Biochemist: The target is a bacterial acetyltransferase of the GNAT family.

Target sequence: MAVLAFQTATDAELDTIQTFVDSLYEIQTSSGNGRADIRLTFKEFSAHPEKGQIVSFKFDDHLCGYAIVVFFWSNEYRGNVLEIDELFVKPEYRRKKIAKSFFDWLEEEHHSAGWALQVSPDNLTACKFYSKLGFKETPSNYLFKDSIDDDFQRTLTKE

Starting minibinder: QSRFDLEELAGDLRPYARFEAEEWNGDRYVVFFYDDEDDDDVAKVVEFKDKAEFEEFLELLRRR

A model of the two together, with the target as the first chain:
Amino acid sequence: MAVLAFQTATDAELDTIQTFVDSLYEIQTSSGNGRADIRLTFKEFSAHPEKGQIVSFKFDDHLCGYAIVVFFWSNEYRGNVLEIDELFVKPEYRRKKIAKSFFDWLEEEHHSAGWALQVSPDNLTACKFYSKLGFKETPSNYLFKDSIDDDFQRTLTKE
Amino acid sequence: QSRFDLEELAGDLRPYARFEAEEWNGDRYVVFFYDDEDDDDVAKVVEFKDKAEFEEFLELLRRR
């Protein structure tokens, strides 16, 4: 029996999961050059588990991927929304329906008012996959304002 | 030339076991190809800029 397992990531898994994070960001051509650091996220979610969860993916006991799920309250949907912030499956595991199984598991694991994610419109394969899962485009744009330099300097001088 | 390129593309992609054609938001035209009838993993994808090319491509694909 092939065993596909999803569980909260453990400290022992973080070095391997970081290699998955690095692979995901190499594919996406990350802007800004800041390196995503799974250990910082692990520390944050350990202290504040209501903020999110790192999920490890295992196929026959081999780590084959991960996801970061973020939780937030939505006034519009009158409940918590599950946002898939990061999702990566190693290329050699793609034909095993791991991502589909992850969404099935996540739905059973968490009760939510809805699901959210961002996907590049140029990633046609991912767009097709999410459309089959029932995701629909929203009319809103996602906008981001960088505050790292200002916040860092103000934190240093204020402390 | 556009038509010759479409015939060559359709010929190259016709051997796939199955395809699904999508029109998204009335302005994106995409065809997904699969290695076998039961596979949900996309093997190849092609996008067209306008509906006329998309419909011509689909017609060429169905010509066996």

All structures and outcomes here are computed predictions, untested by experiment.

Does the first candidate, with binder mutations Glu22 to Asp, Tyr34 to Phe and Val42 to Pro, weaken or strengthen the association?

Structural biologist: It is predicted to strengthen it, and becomes the parent, the design we build on. Asp22, on the first strand, keeps the salt bridge to target Lys128 with less packing. In the loop, Val42 touches only target Thr125, whereas Pro42 also reaches Lys128 and Phe129. Either ring at position 34 just grazes the target. Hydrogen bonds to target Glu137 and Pro121 are lost, and no single mutation can take the credit.

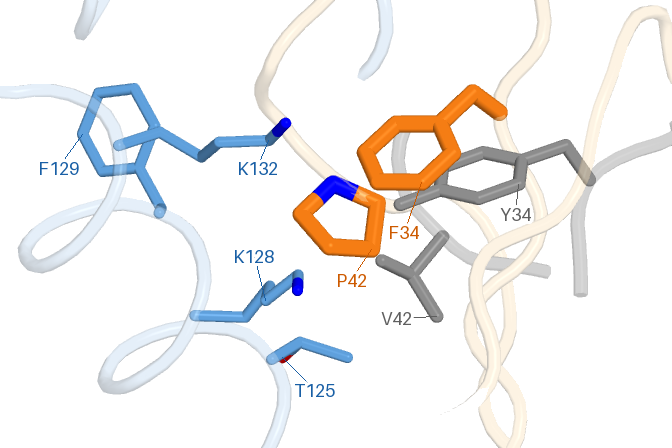
Val42 to Pro and Tyr34 to Phe, old side chains gray and new orange, with target Thr125, Lys128, Phe129 and Lys132 in blue. In every panel, a dashed line is a polar contact in that particular model; the text counts only contacts that most of the models share.

Biochemist: Would Arg28 to Glu, Phe32 to Gln and Glu47 to Met help or hurt the interaction?

Structural biologist: Hurt badly, by prediction. In the parent, Phe32 and Glu47 lie against target Leu124, Phe32 also meets Lys128, and Arg28 hardly makes contact. The candidate cannot be placed reliably on the target, so I can't apportion blame among these strand mutations.

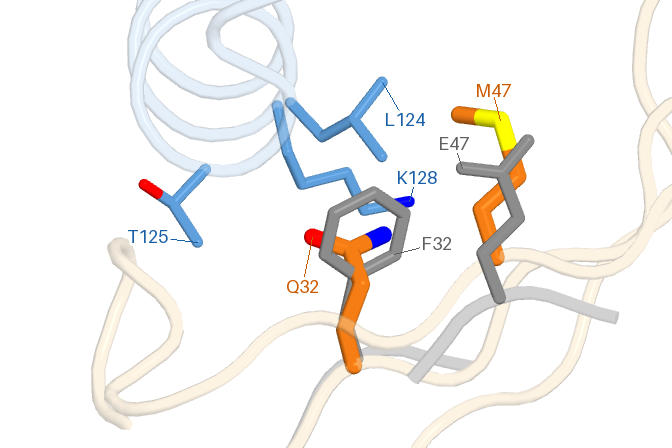
Phe32 to Gln and Glu47 to Met, laid onto the parent's pose beside target Leu124, Thr125 and Lys128.

Biochemist: What does Glu20 to Asn do to complex formation?

Structural biologist: It is predicted to be strongly disfavoured. Glu20, on the first strand, forms salt bridges with target Lys128 and Lys132. With asparagine, no dependable arrangement emerges, probably because a shorter, neutral amide cannot balance those positive charges.

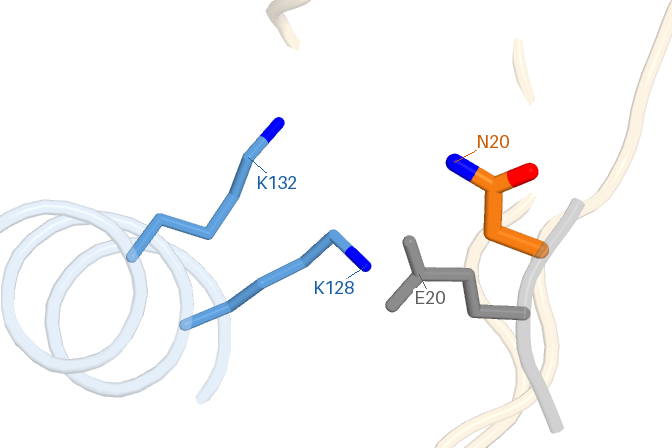
Glu20 to Asn, with target Lys128 and Lys132.

Biochemist: Would Asp41 to Trp bind better or worse than the parent?

Structural biologist: Better, as modelled, and it is carried forward. The loop's aspartate touches only target Phe129, while tryptophan spreads across Ala99, Thr125, Ala126 and Phe129. Covering this largely nonpolar helical patch seems to outweigh losing the salt bridge from binder Asp40 to target Lys132.

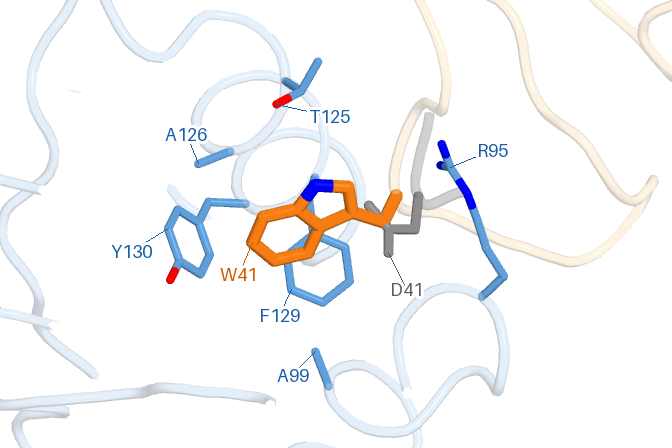
Asp41 to Trp, with target Ala99, Thr125, Ala126 and Phe129.

Biochemist: Does Val45 to Ala weaken or strengthen the association?

Structural biologist: The prediction is that it strengthens it, giving a new parent. On the third strand, valine contacts target Leu124 and Thr125, and alanine retains only Leu124. A smaller side chain may let the sheet settle against the helix, though the contacts alone don't explain the gain.

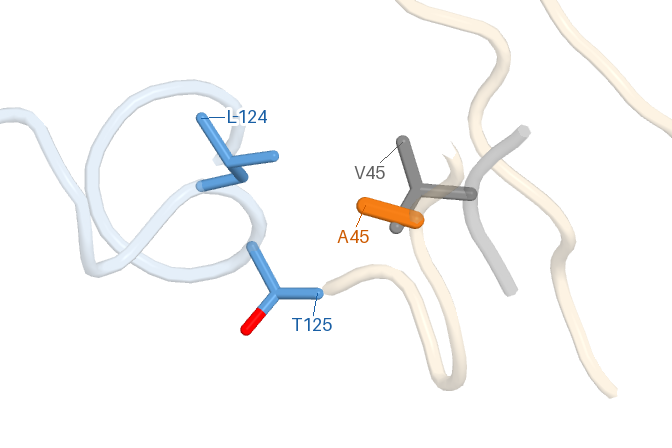
Val45 to Ala, beside target Leu124 and Thr125.

Biochemist: Would Phe32 to Ser help or hurt?

Structural biologist: It is expected to help, so serine stays. This second-strand position gives up target Leu124 but still meets Lys128. Meanwhile binder Asn25 regains its hydrogen bond to target Glu137, and binder Arg28 rests against target Pro121. Removing the bulky ring may let those residues approach.

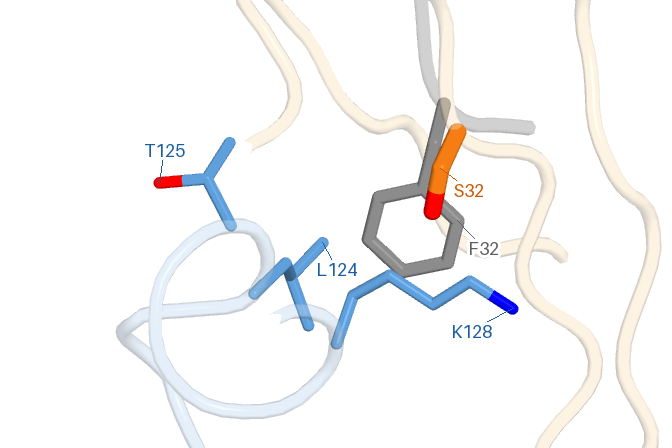
Phe32 to Ser, with target Leu124, Thr125 and Lys128.

Biochemist: What is the prediction for complex formation with Asp27 to Gly?

Structural biologist: Essentially unaffected in the model, so the parent stands. Neither residue makes lasting target contact from this second-strand site. Binder Phe34 picks up target Lys132, without evident benefit.

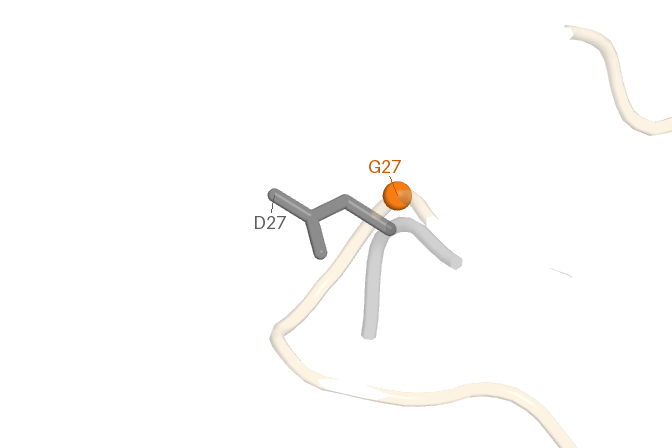
Asp27 to Gly, with no target residue close enough to draw.

Biochemist: Would Arg63 to Glu bind better or worse than the parent?

Structural biologist: Neither; predicted binding is about the same, and Arg63 remains. Neither side chain engages the target from this spot near the binder's end, which probably explains why reversing the charge matters so little.

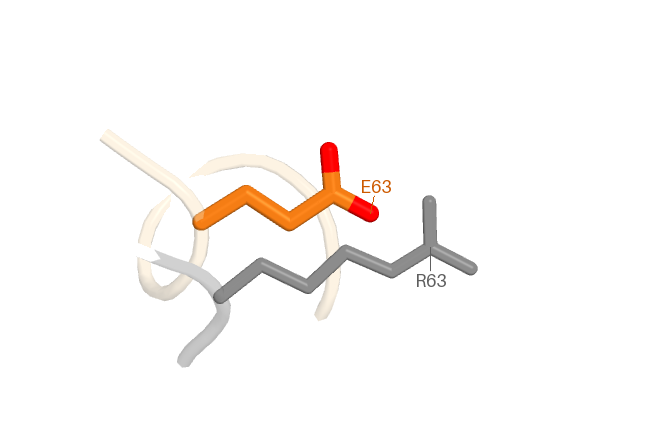
Arg63 to Glu, with no target residue nearby.

Biochemist: Does Phe19 to Tyr weaken or strengthen the association?

Structural biologist: It is computed to do neither, and isn't kept. Although next to binder Glu20, neither ring has a steady target contact. Neighbouring side chains on a strand usually point to opposite faces.

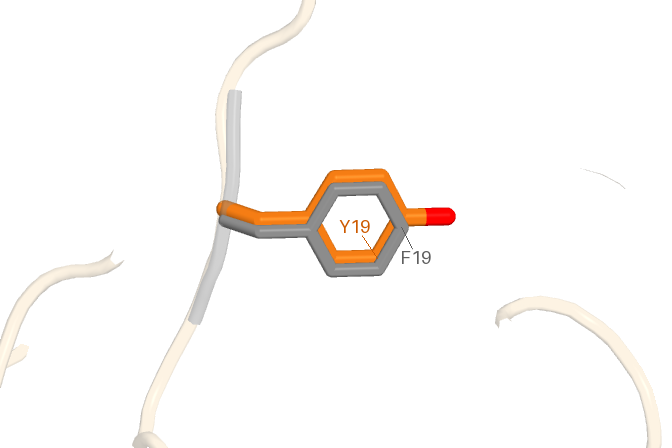
Phe19 to Tyr, with no target residue in drawing range.

Biochemist: Would Trp41 to Glu help or hurt the interaction?

Structural biologist: Hurt, according to the prediction. The parent's tryptophan covers target Ala99, Thr125, Ala126 and Phe129, and also hydrogen-bonds to Thr125. Glutamate keeps only Phe129, and its charge is presumably a poor match for that surface.

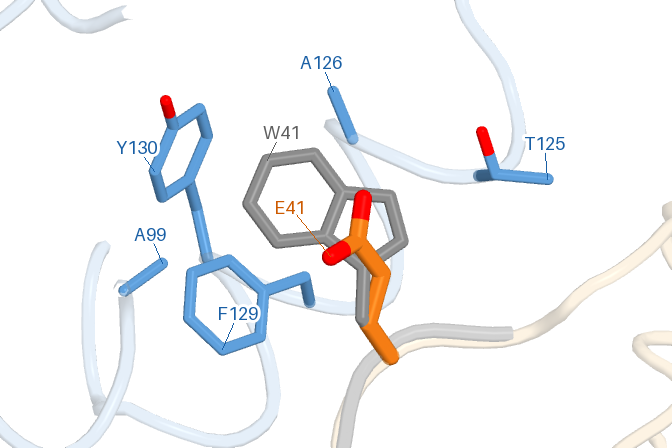
Trp41 to Glu, with target Ala99, Thr125, Ala126 and Phe129.

Biochemist: How does complex formation fare with Asn25 to Thr, Asp40 to Pro and Glu47 to Tyr?

Structural biologist: It is predicted to be heavily disfavoured. In the parent's loops, Asn25 hydrogen-bonds to target Glu137 and Asp40 sits against target Lys100 and Phe129, while the strand's Glu47 merely brushes target Leu124. Proline might distort the loop carrying Trp41, but with combined mutations and no trustworthy placement, that is a guess.

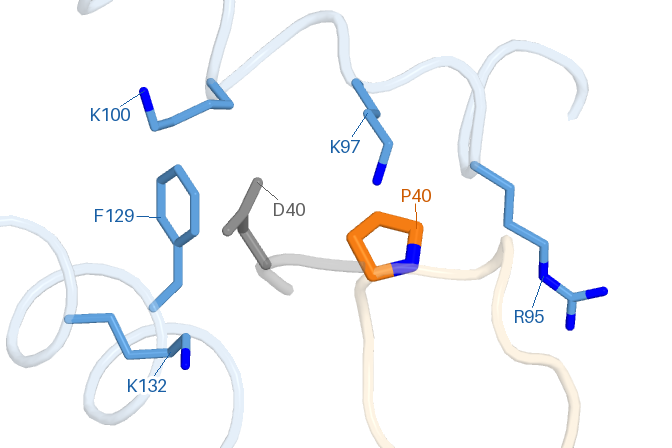
Asp40 to Pro, laid onto the parent's pose near target Lys97, Lys100 and Phe129.

Biochemist: Would a candidate with Asp35 to Glu, Trp41 to Glu and Lys44 to Glu bind better or worse?

Structural biologist: Worse than the parent, as modelled. Glu35 preserves the salt bridge to target Arg95, and position 44 only skims target Thr125 either way. Glu41 again holds just target Phe129 and is the likely cause, since that mutation also hurts alone.

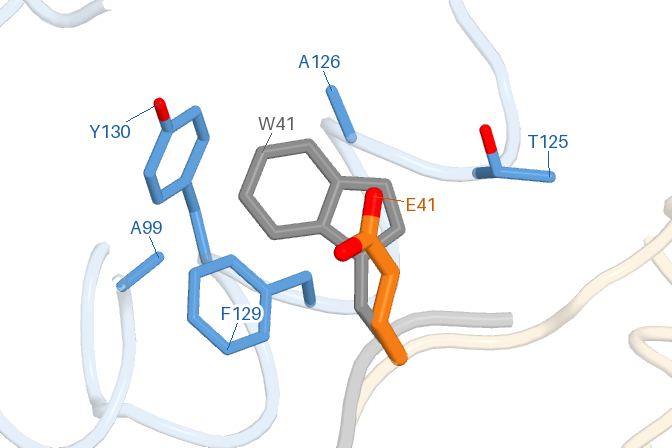
Trp41 to Glu in this combination, with target Ala99, Thr125, Ala126 and Phe129.

Biochemist: Do Phe4 to Ala, Gly11 to Asp and Asp35 to Glu weaken or strengthen the association?

Structural biologist: Neither, by prediction, so none is adopted. Positions 4 and 11, on the binder's first helix, have no stable target contact before or after. In the loop, either acid at 35 pairs with target Arg95, suggesting that the exact length matters little there.

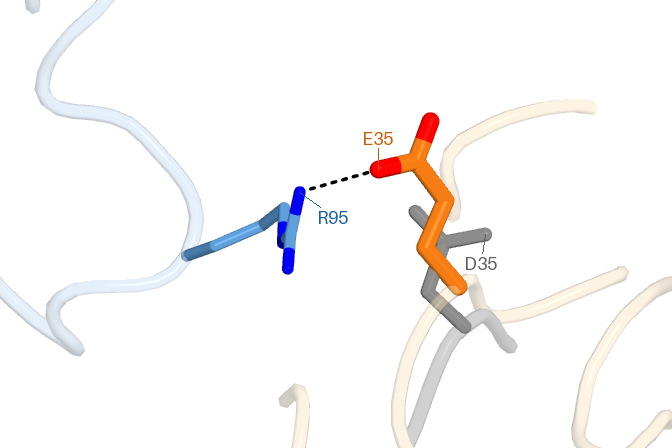
Asp35 to Glu, beside target Arg95.

Biochemist: Would Trp41 to Ile help or hurt?

Structural biologist: It is predicted to hurt. Isoleucine touches target Phe129 but loses Ala99, Ala126 and Thr125, hydrogen bond included. Nearby binder acids rearrange their salt bridges to target Arg95 and Lys97 without making up the difference. Being hydrophobic seems insufficient without the indole's reach and its NH donor.

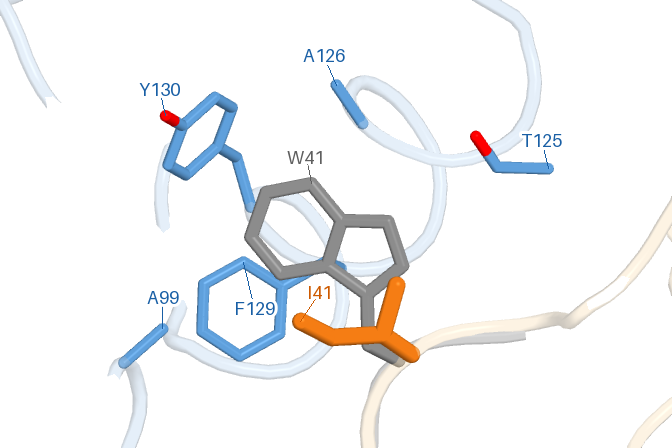
Trp41 to Ile, with target Ala99, Thr125, Ala126 and Phe129.

Biochemist: What do you expect for complex formation with Phe34 to Trp?

Structural biologist: It is predicted to be about unchanged, and Phe34 stays. Both rings lean on target Lys128 from the second strand, so the larger one finds no additional partner.

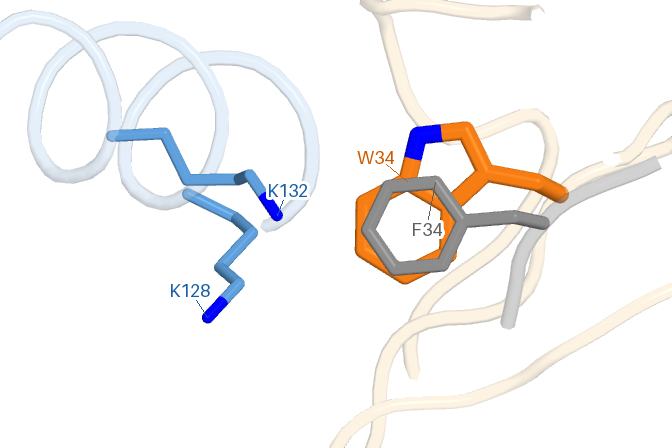
Phe34 to Trp, with target Lys128 and Lys132.

Biochemist: Would Asp40 to Arg bind better or worse than the parent?

Structural biologist: Far worse, in the model. Aspartate nestles against target Lys100 and Phe129, whereas arginine brings a positive charge close to that lysine. Repulsion probably shifts the loop, since binder Asp38 loses its backbone hydrogen bond to target Lys97, and Trp41 its hydrogen bond to target Thr125.

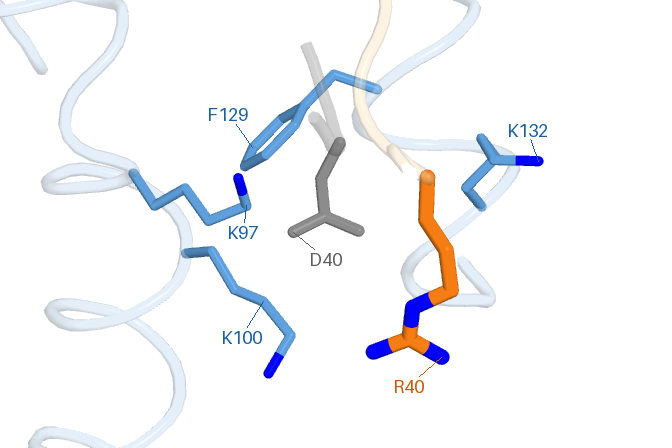
Asp40 to Arg, with target Lys97, Lys100, Phe129 and Lys132.

Biochemist: Does Ser32 to Gln weaken or strengthen the association?

Structural biologist: It is predicted to weaken it greatly. Serine fits against target Lys128, while glutamine leaves no reliable complex to inspect. Size alone can't explain this, because earlier parents accommodate phenylalanine. Perhaps a long polar side chain is costly to bury beside target Leu124, where a nonpolar ring can pack and serine stays clear.

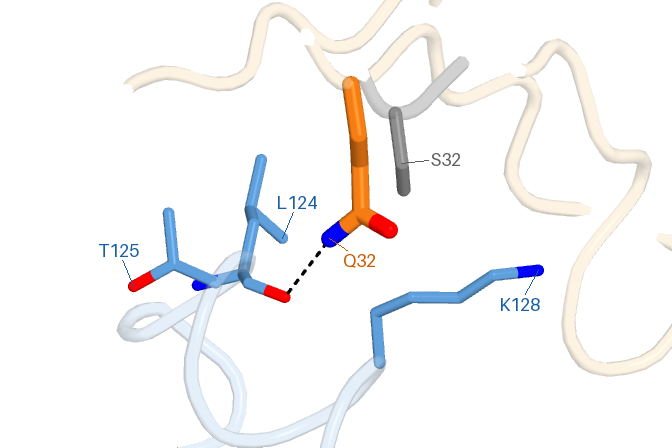
Ser32 to Gln, with target Leu124, Thr125 and Lys128.

Biochemist: Which design comes out best overall?

Structural biologist: The one carrying Glu22 to Asp, Phe32 to Ser, Tyr34 to Phe, Asp41 to Trp, Val42 to Pro and Val45 to Ala. It is predicted to bind far better than the start, with a confidently modelled interface.

Its sequence is: QSRFDLEELAGDLRPYARFEADEWNGDRYVVSFFDDEDDDWPAKAVEFKDKAEFEEFLELLRRR

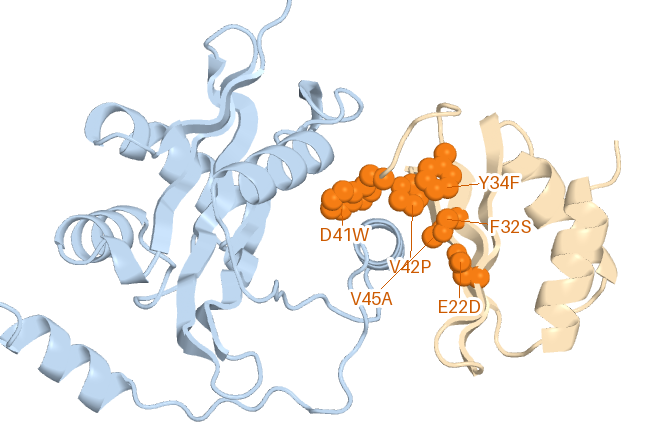
The final complex, target pale blue and binder pale orange, with side chains that differ from the start as orange spheres.

Biochemist: So what does this target want from a binder?

Structural biologist: The predictions favour acids facing its basic residues: binder Glu20 for target Lys128 and Lys132, Asp22 for Lys128, either acid at 35 for Arg95, and Asp38 and Asp39 for Lys97. They favour tryptophan at binder position 41, spanning target Ala99, Thr125, Ala126 and Phe129, and small side chains at 32 and 45, where the sheet meets the helix. Binder Trp24, Phe34 and Pro42 add packing around target Lys128, while Asn25 and Arg28 hydrogen-bond to target Glu137 and the Pro121 backbone, though their separate contributions are uncertain.

The predictions argue against asparagine at binder position 20, glutamine at 32, a positive charge at 40, and an acid or isoleucine at 41. The mutations tried away from the interface make little computed difference.